A tryptophan sits among charged residues on one strand of this binding site. The target is a cupin from Hyphomicrobiales, possibly one domain of a larger protein, and the binder is a nanobody. All structures and binding effects here are computed predictions, not laboratory measurements.

Target: MIDFLTFAHLADIDLGELSPKPTSFEGDQREAARDLWASEDGRVEIGVWECTPGRFTASRDNNSEICHIVSGRVSLHGADGRVQEVGPGELLVLPLGWKGEWTIHEHTRKLYVLHHKG

Starting nanobody: QVQLQESGGGSVQPGGSLTLSCAASGYNISRHNFGWFRQAPGKENEGVAAIGSFNGRTTYADSVKGRFTISRDNAKDTVYLRMNSLKPEDTAIYYCASSIGLSFYGGGDAYWGQGTQVTVSS

Computed backbone of the complex, before any changes:
Amino acid sequence: MIDFLTFAHLADIDLGELSPKPTSFEGDQREAARDLWASEDGRVEIGVWECTPGRFTASRDNNSEICHIVSGRVSLHGADGRVQEVGPGELLVLPLGWKGEWTIHEHTRKLYVLHHKG
Amino acid sequence: QVQLQESGGGSVQPGGSLTLSCAASGYNISRHNFGWFRQAPGKENEGVAAIGSFNGRTTYADSVKGRFTISRDNAKDTVYLRMNSLKPEDTAIYYCASSIGLSFYGGGDAYWGQGTQVTVSS
């Protein structure tokens, strides 16, 4: 049966044990995530993620990402030196090919949507 | 500190089977996504299979569906790729990768193993 799906309580859903963030270079950051949904072909994924304060590098080599900040406060550092703070209720888009850094200013939780290049 | 080590590669005849293992050390794998990727000579790295942490959702390349199975054993911190009905086209170096956000299509923020060779010769 094809039907709609809903996911409640994104701000407090259990994401499990925090684990080391591979690309963290400041703050020995830890992260957790929980997949909520994926399209049948796996090209679109939706989930919730959280991370401890610090800084890490990230790249969108094979996907784009839409993020909604549920709680916390972050800054995005682009290749051109631009820095933009993003906080609760705000949306950011990381297009396919984006590379840069994140600063996590306080424990942060985001909803993410990944669209994978295929 | 975090390390992934592949094993189980080797040479088989077409139609044969192999099971690859990826042993993780340095963190608890129960909340991580895992993927198997392969690189054949002269070709780009491609996703083969991925397994999610939340509900064990699996994704497979079209070329291996029905032949390959990814699974995990959290008690042993190990992920497996069971490969049946192997074809010469499956010849490649097979890599495992893991992170919280690993996808079937990969990403720059994962831990990677060193790879294990699979050769299917006629």

Numbering is sequential along each chain, not by an antibody scheme. Mutations are always in the nanobody, and each mutant is compared with the parent, the best design so far.

## Mutant 1

Problem: Which way does affinity move with Arg31Asn/Ile100Phe?

Solution: Upward, by prediction, so this becomes the parent. In CDR1, Asn31 keeps arginine's hydrogen bond to the target's Leu15 backbone and adds one to the Glu17 backbone. In CDR3, Phe100 covers the target's Glu31, Ala32 and Ala33, as isoleucine did, and also reaches Ser19. Either gain could be responsible.

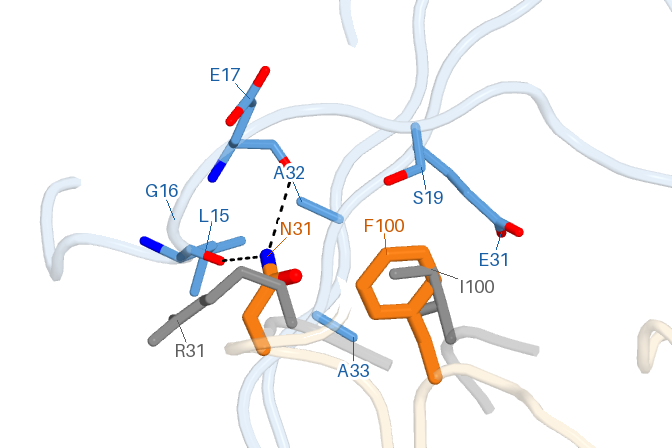
Arg31Asn/Ile100Phe near target Leu15, Glu17 and Glu31 to Ala33, with old side chains gray, new ones orange and target residues blue. Throughout, dashed lines are the polar contacts of just the one model drawn; the description keeps to bonds found in a majority of the models.

## Mutant 2

Problem: Is Phe34Met/Phe54Leu/Gly101Ser/Gly108Asp a stronger binder?

Solution: Yes, it is predicted to be stronger, and all four mutations stay. Where glycine only grazed the target, Asp108 lies along its Ser59 to Asn62 stretch and forms hydrogen bonds, plausibly offsetting the like charge of its Asp61. In CDR2, Leu54 adds target Trp37 to phenylalanine's Asp35 contact. Ser101 makes only glancing contacts, and Met34 no steady ones.

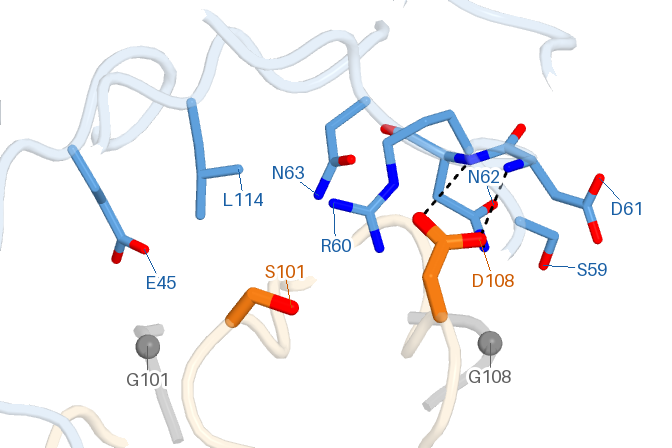
Gly101Ser/Gly108Asp near target Ser59 to Asn63 and Leu114.

## Mutant 3

Problem: Should we worry about Arg57Lys/Tyr105Asn?

Solution: Yes, binding is predicted to worsen, so the parent stays. Lys57 loses arginine's hydrogen bond to the target's Glu40 backbone. Asn105 trades ring packing against target Lys117 and Gly118 for a bond to the Lys117 backbone. The two effects cannot be separated.

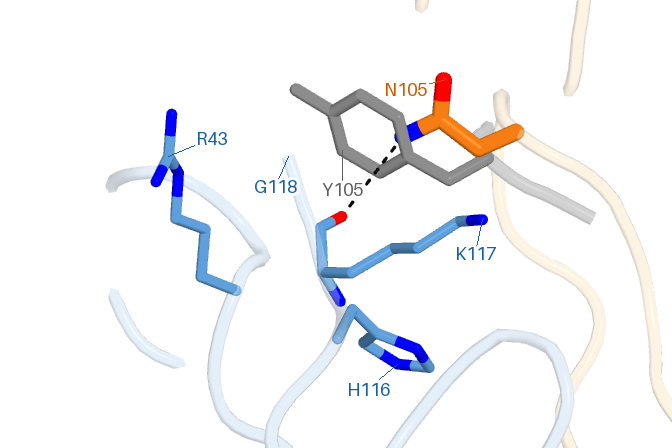
Tyr105Asn beside target His116, Lys117 and Gly118.

## Mutant 4

Problem: What is the binding consequence of Ser101Met/Asp109Leu?

Solution: Greatly reduced predicted binding, and both are dropped. Met101 gains packing against the target's Trp49, Tyr112 and Leu114. Leu109, however, cannot reproduce aspartate's salt bridge to target Arg60 or its bond to the Ser59 backbone. The added hydrophobic contact apparently fails to repay those polar losses.

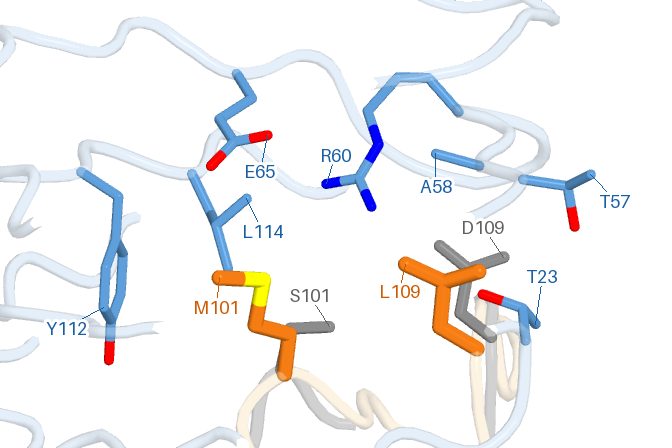
Ser101Met/Asp109Leu near target Thr23, Arg60, Tyr112 and Leu114.

## Mutant 5

Problem: Where does Asn31Leu/Tyr105Gln/Gly106Glu take the affinity?

Solution: Sharply downward in the prediction, and the parent is retained. No reliable binding position emerges, so the new contacts are unknown. Leucine lacks the amide with which Asn31 bonds to the target's Leu15 and Ala33 backbones, but the two CDR3 mutations may also matter.

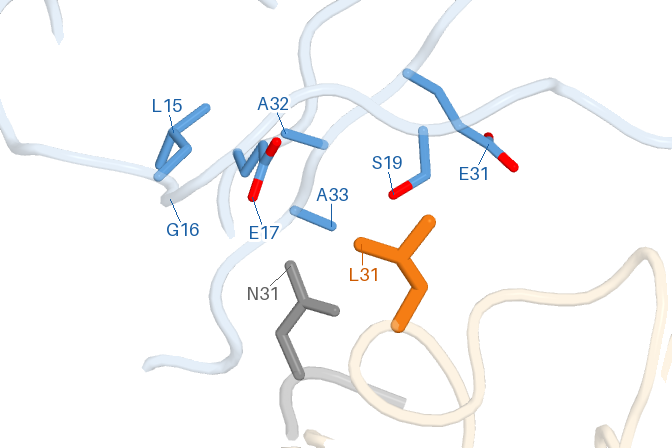
Asn31Leu near target Leu15 and Ala33.

## Mutant 6

Problem: Does Asn33Asp/Ser103Tyr/Tyr105Phe bind more strongly?

Solution: No, it is modelled as far weaker and is discarded. Asp33 brings negative charge near the target's Asp35 and Glu45. Tyr103 adds target Gly42 to serine's His116 contact, while Phe105 leaves Lys117 and Gly118 for Asn62. The nanobody's Asp108 loses several contacts, suggesting that the bulky tyrosine may disturb CDR3.

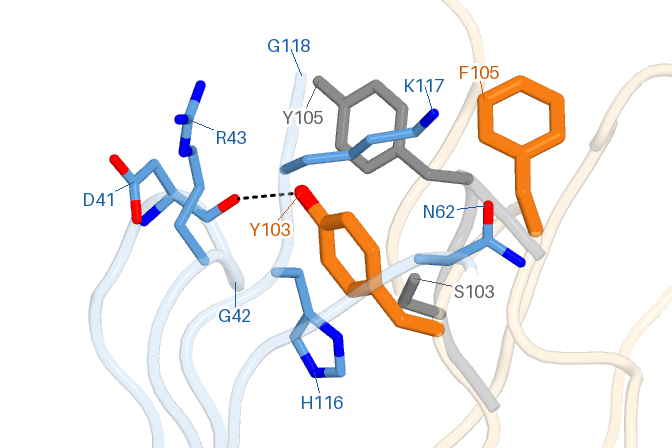
Ser103Tyr/Tyr105Phe near target Gly42, Asn62 and His116.

## Mutant 7

Problem: Is Gly52Arg/Arg57Lys/Tyr111Leu cause for concern?

Solution: No, it should enhance predicted binding, and it becomes the parent. Glycine made no steady contact, whereas Arg52 rests against the target's Ala38 and forms a salt bridge with Glu45. Lys57 here preserves the bond to the target's Glu40 backbone. Leu111 gives up tyrosine's hold on target Pro20 and Pro22, leaving the new charge pair as the likeliest benefit.

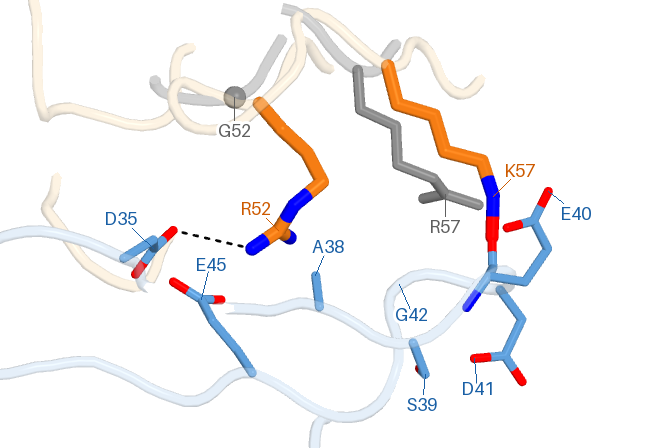
Gly52Arg/Arg57Lys near target Ala38, Glu40 and Glu45.

## Mutant 8

Problem: How does Asn33Asp/Tyr105Asn affect binding?

Solution: Computed binding is reduced, so the parent stands. Asp33 again approaches the target's acidic Asp35 and Glu45, and Asn105 exchanges packing on Gly118 for a bond to the Lys117 backbone. The nanobody's Ser101 gains a bond to target Glu45. These mixed changes leave the cause unclear.

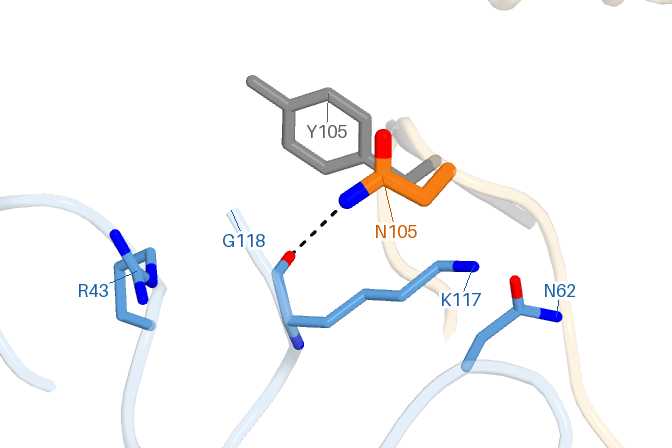
Tyr105Asn beside target Lys117 and Gly118.

## Mutant 9

Problem: Which way does affinity move with Ser30Glu/Gly107Pro/Leu111Tyr?

Solution: Upward in the model, and all three carry forward. Where leucine had no steady partner, the restored Tyr111 stacks against the target's Pro22 and hydrogen-bonds to Ser19 and the Pro20 backbone. Glu30 has no steady contact, and Pro107, like glycine, just brushes target Asn62. Proline may stiffen the loop: nanobody Gly106 now bonds to Asn62, and Asp109 pairs with target Lys21.

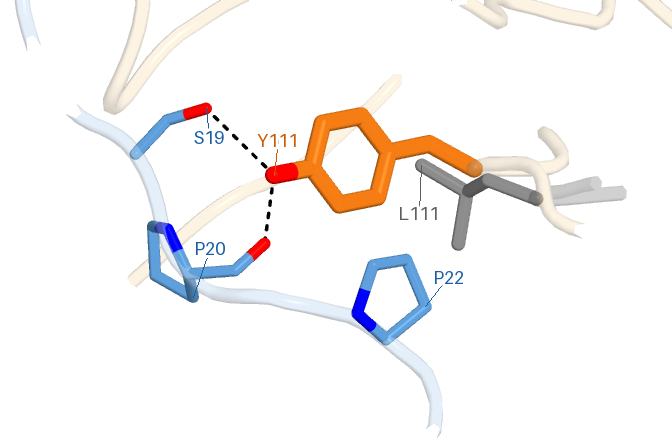
Leu111Tyr beside target Ser19, Pro20 and Pro22.

## Mutant 10

Problem: Is Leu54Phe/Phe100Trp/Asp108Phe/Tyr111Met a stronger binder?

Solution: No, it is predicted to be much weaker and is set aside. Phe54 trades the target's Leu36 for Ala38, and Trp100 leaves Ala32 while reaching Trp49 and Tyr112. Phe108 finds new packing but loses aspartate's bond to the target's Asp61 backbone, and Met111 forfeits tyrosine's hydrogen bonds. Bulk seems a poor substitute for these polar contacts.

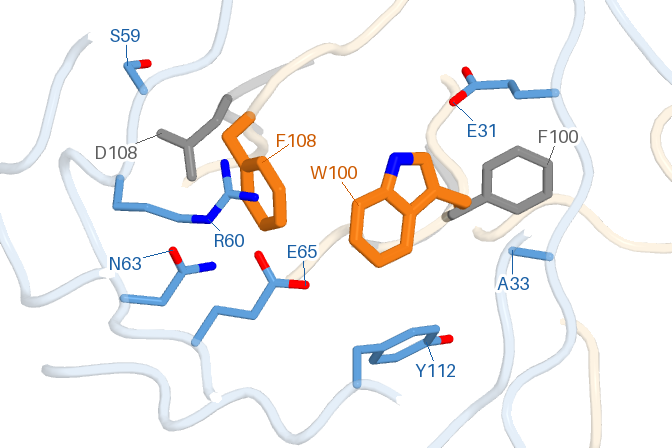
Phe100Trp/Asp108Phe near target Glu31, Ala33, Arg60 and Tyr112.

## Mutant 11

Problem: Should we worry about Leu54Phe/Lys57Arg/Phe100Ile/Asp108Gly?

Solution: Yes, binding is predicted to worsen greatly, and the parent stays. Arg57 adds a bond to the target's Ser39 backbone, and Ile100 keeps phenylalanine's partners. But Phe54 loses target Leu36 and Trp37, and Gly108 loses its hold on Asp61. The nanobody shifts and its Asn31 loses both backbone bonds, suggesting that these anchors support one another.

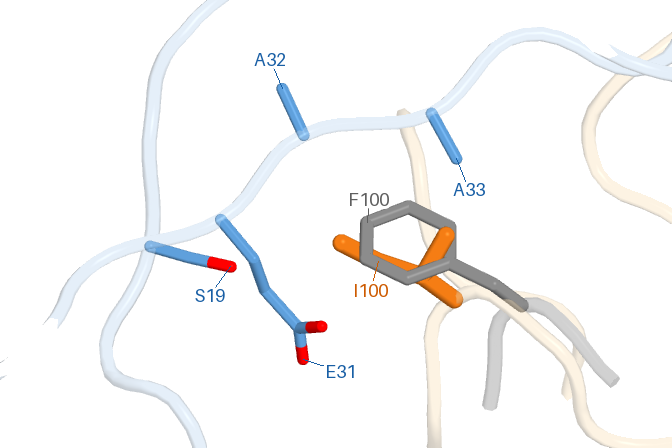
Phe100Ile beside target Glu31, Ala32 and Ala33.

## Mutant 12

Problem: What is the binding consequence of Tyr27Ala/Leu54Gly/Leu102Phe/Gly106Ala?

Solution: Reduced binding is expected, so none is kept. Gly54 has no side chain to cover the target's Asp35, Leu36 and Trp37, a plausible cost. Ala106 touches target Asn62 but loses glycine's backbone bond to it. Positions 27 and 102 remain marginal contacts.

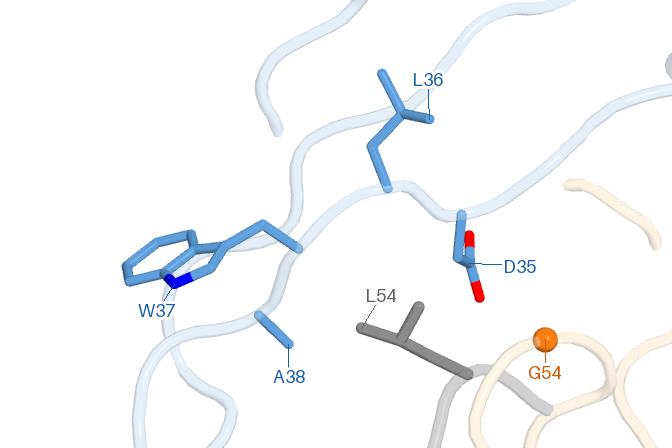
Leu54Gly beside target Asp35 to Ala38.

## Mutant 13

Problem: Where does Asn31Arg/Pro107Gly take the affinity?

Solution: Downward, by prediction, leaving the parent in place. Arg31 loses asparagine's bonds to the target's Leu15 and Ala33 backbones and puts positive charge beside its Arg34. Gly107 still only skims target Asn62, but the nanobody's Gly106 bond to that residue and its Asp109 bridge to Lys21 disappear, consistent with a looser loop.

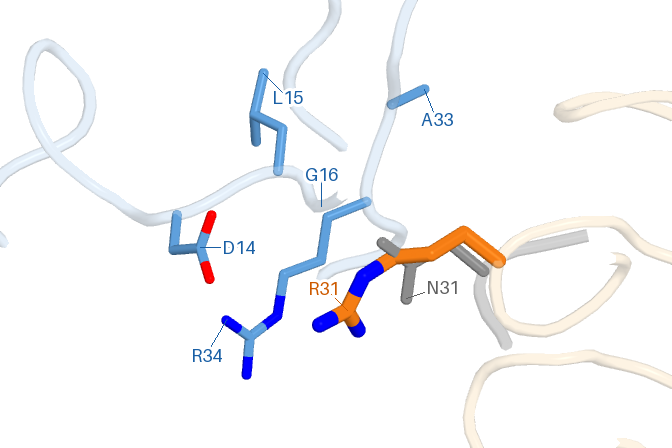
Asn31Arg near target Leu15, Ala33 and Arg34.

## Mutant 14

Problem: Does Ser101Gln/Ser103Asn/Asp109Tyr bind more strongly?

Solution: No, it is computed to be far weaker and is dropped. Gln101 reaches the target's Tyr112 and Leu114, and Asn103 keeps the His116 contact. Tyr109 loses aspartate's salt bridge to target Lys21 and finds no steady partner. As in mutant 4, position 101 grows while 109 loses its charge, so either could be responsible.

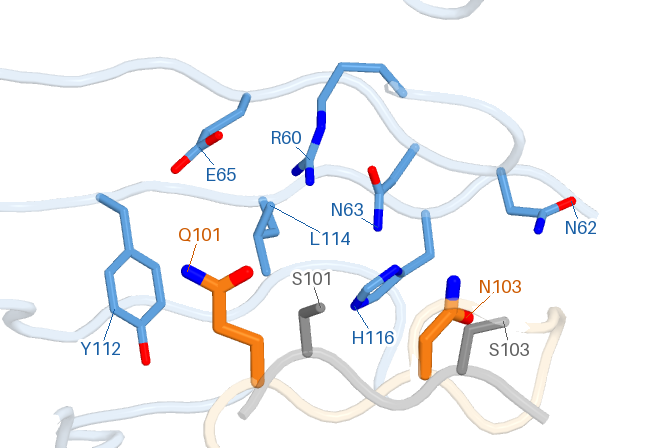
Ser101Gln/Ser103Asn near target Tyr112, Leu114 and His116.

## Mutant 15

Problem: Is Ser99Ala/Ser103Thr/Tyr105Asn cause for concern?

Solution: No, predicted binding seems about the same, and the parent is retained. Position 99 has no steady contact either way. Thr103 rests on the target's His116, as serine did, and Asn105 touches Asn62 where tyrosine touched Gly118. The exchange appears roughly even.

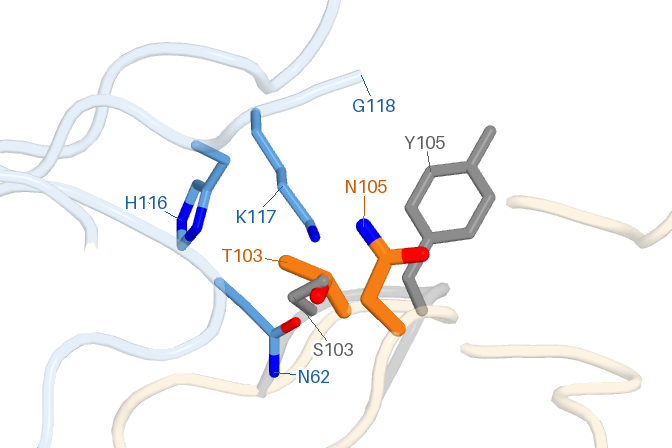
Ser103Thr/Tyr105Asn near target Asn62, His116 and Gly118.

## Mutant 16

Problem: How does Asn33Asp/Ser103Thr/Phe104Leu/Tyr105Asn affect binding?

Solution: Predicted binding is enhanced, and all four are kept. Thr103 and Asn105 sit as in mutant 15, and position 104 has no steady partner before or after. Asp33 still faces the target's Asp35 and Glu45, but nanobody Arg52 gains a bond to the target's Gly42 backbone, and Ser101 gains one to Glu45. These may help, though contacts do not fully explain why Asn33Asp/Tyr105Asn fares better here than in mutant 8.

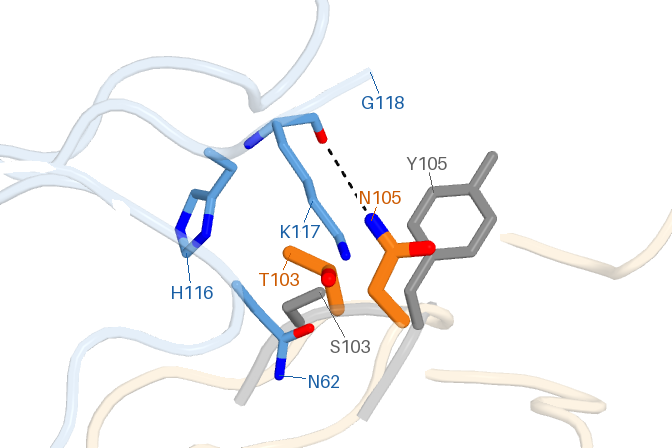
Ser103Thr/Tyr105Asn beside target Asn62 and His116.

## What this target wants

Mutant 16 is the best design overall, with a confidently modelled interface and predicted binding far better than the starting nanobody's.

Final nanobody: QVQLQESGGGSVQPGGSLTLSCAASGYNIENHDMGWFRQAPGKENEGVAAIRSLNGKTTYADSVKGRFTISRDNAKDTVYLRMNSLKPEDTAIYYCASSFSLTLNGPDDAYWGQGTQVTVSS

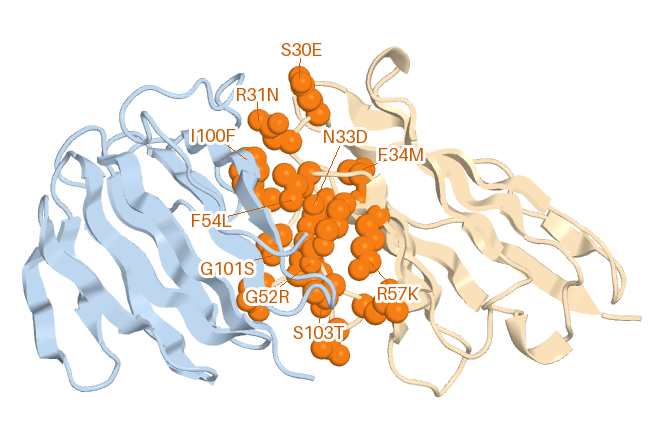
The final complex, with the target pale blue, the nanobody pale orange and side chains that differ from the start as orange spheres.

No mutation is tested alone, so these preferences are inferences. Along the target's Glu31 to Ala38 strand, the predictions favor nanobody Asn31 for backbone hydrogen bonds, Phe100 for flat packing and Leu54 for contact around Trp37. Arg52 complements the target's acidic Asp35 and Glu45, while Lys57 reaches its Glu40 backbone.

In CDR3, they favor small polar residues at 101 and 103 beside target His116, and Gly106 and Pro107 beside Asn62. Asp108 and Asp109 pair with the target's Arg60 and Lys21, and Tyr111 offers both a ring and a hydroxyl to its Ser19 to Pro22 loop. The effects of Asp33 and Asn105 depend on the accompanying mutations.

The predictions argue against removing either CDR3 aspartate, enlarging position 101, replacing Asn31 with leucine or arginine, and replacing Leu54 with glycine or phenylalanine. Above all, they disfavor giving up salt bridges and hydrogen bonds for hydrophobic bulk.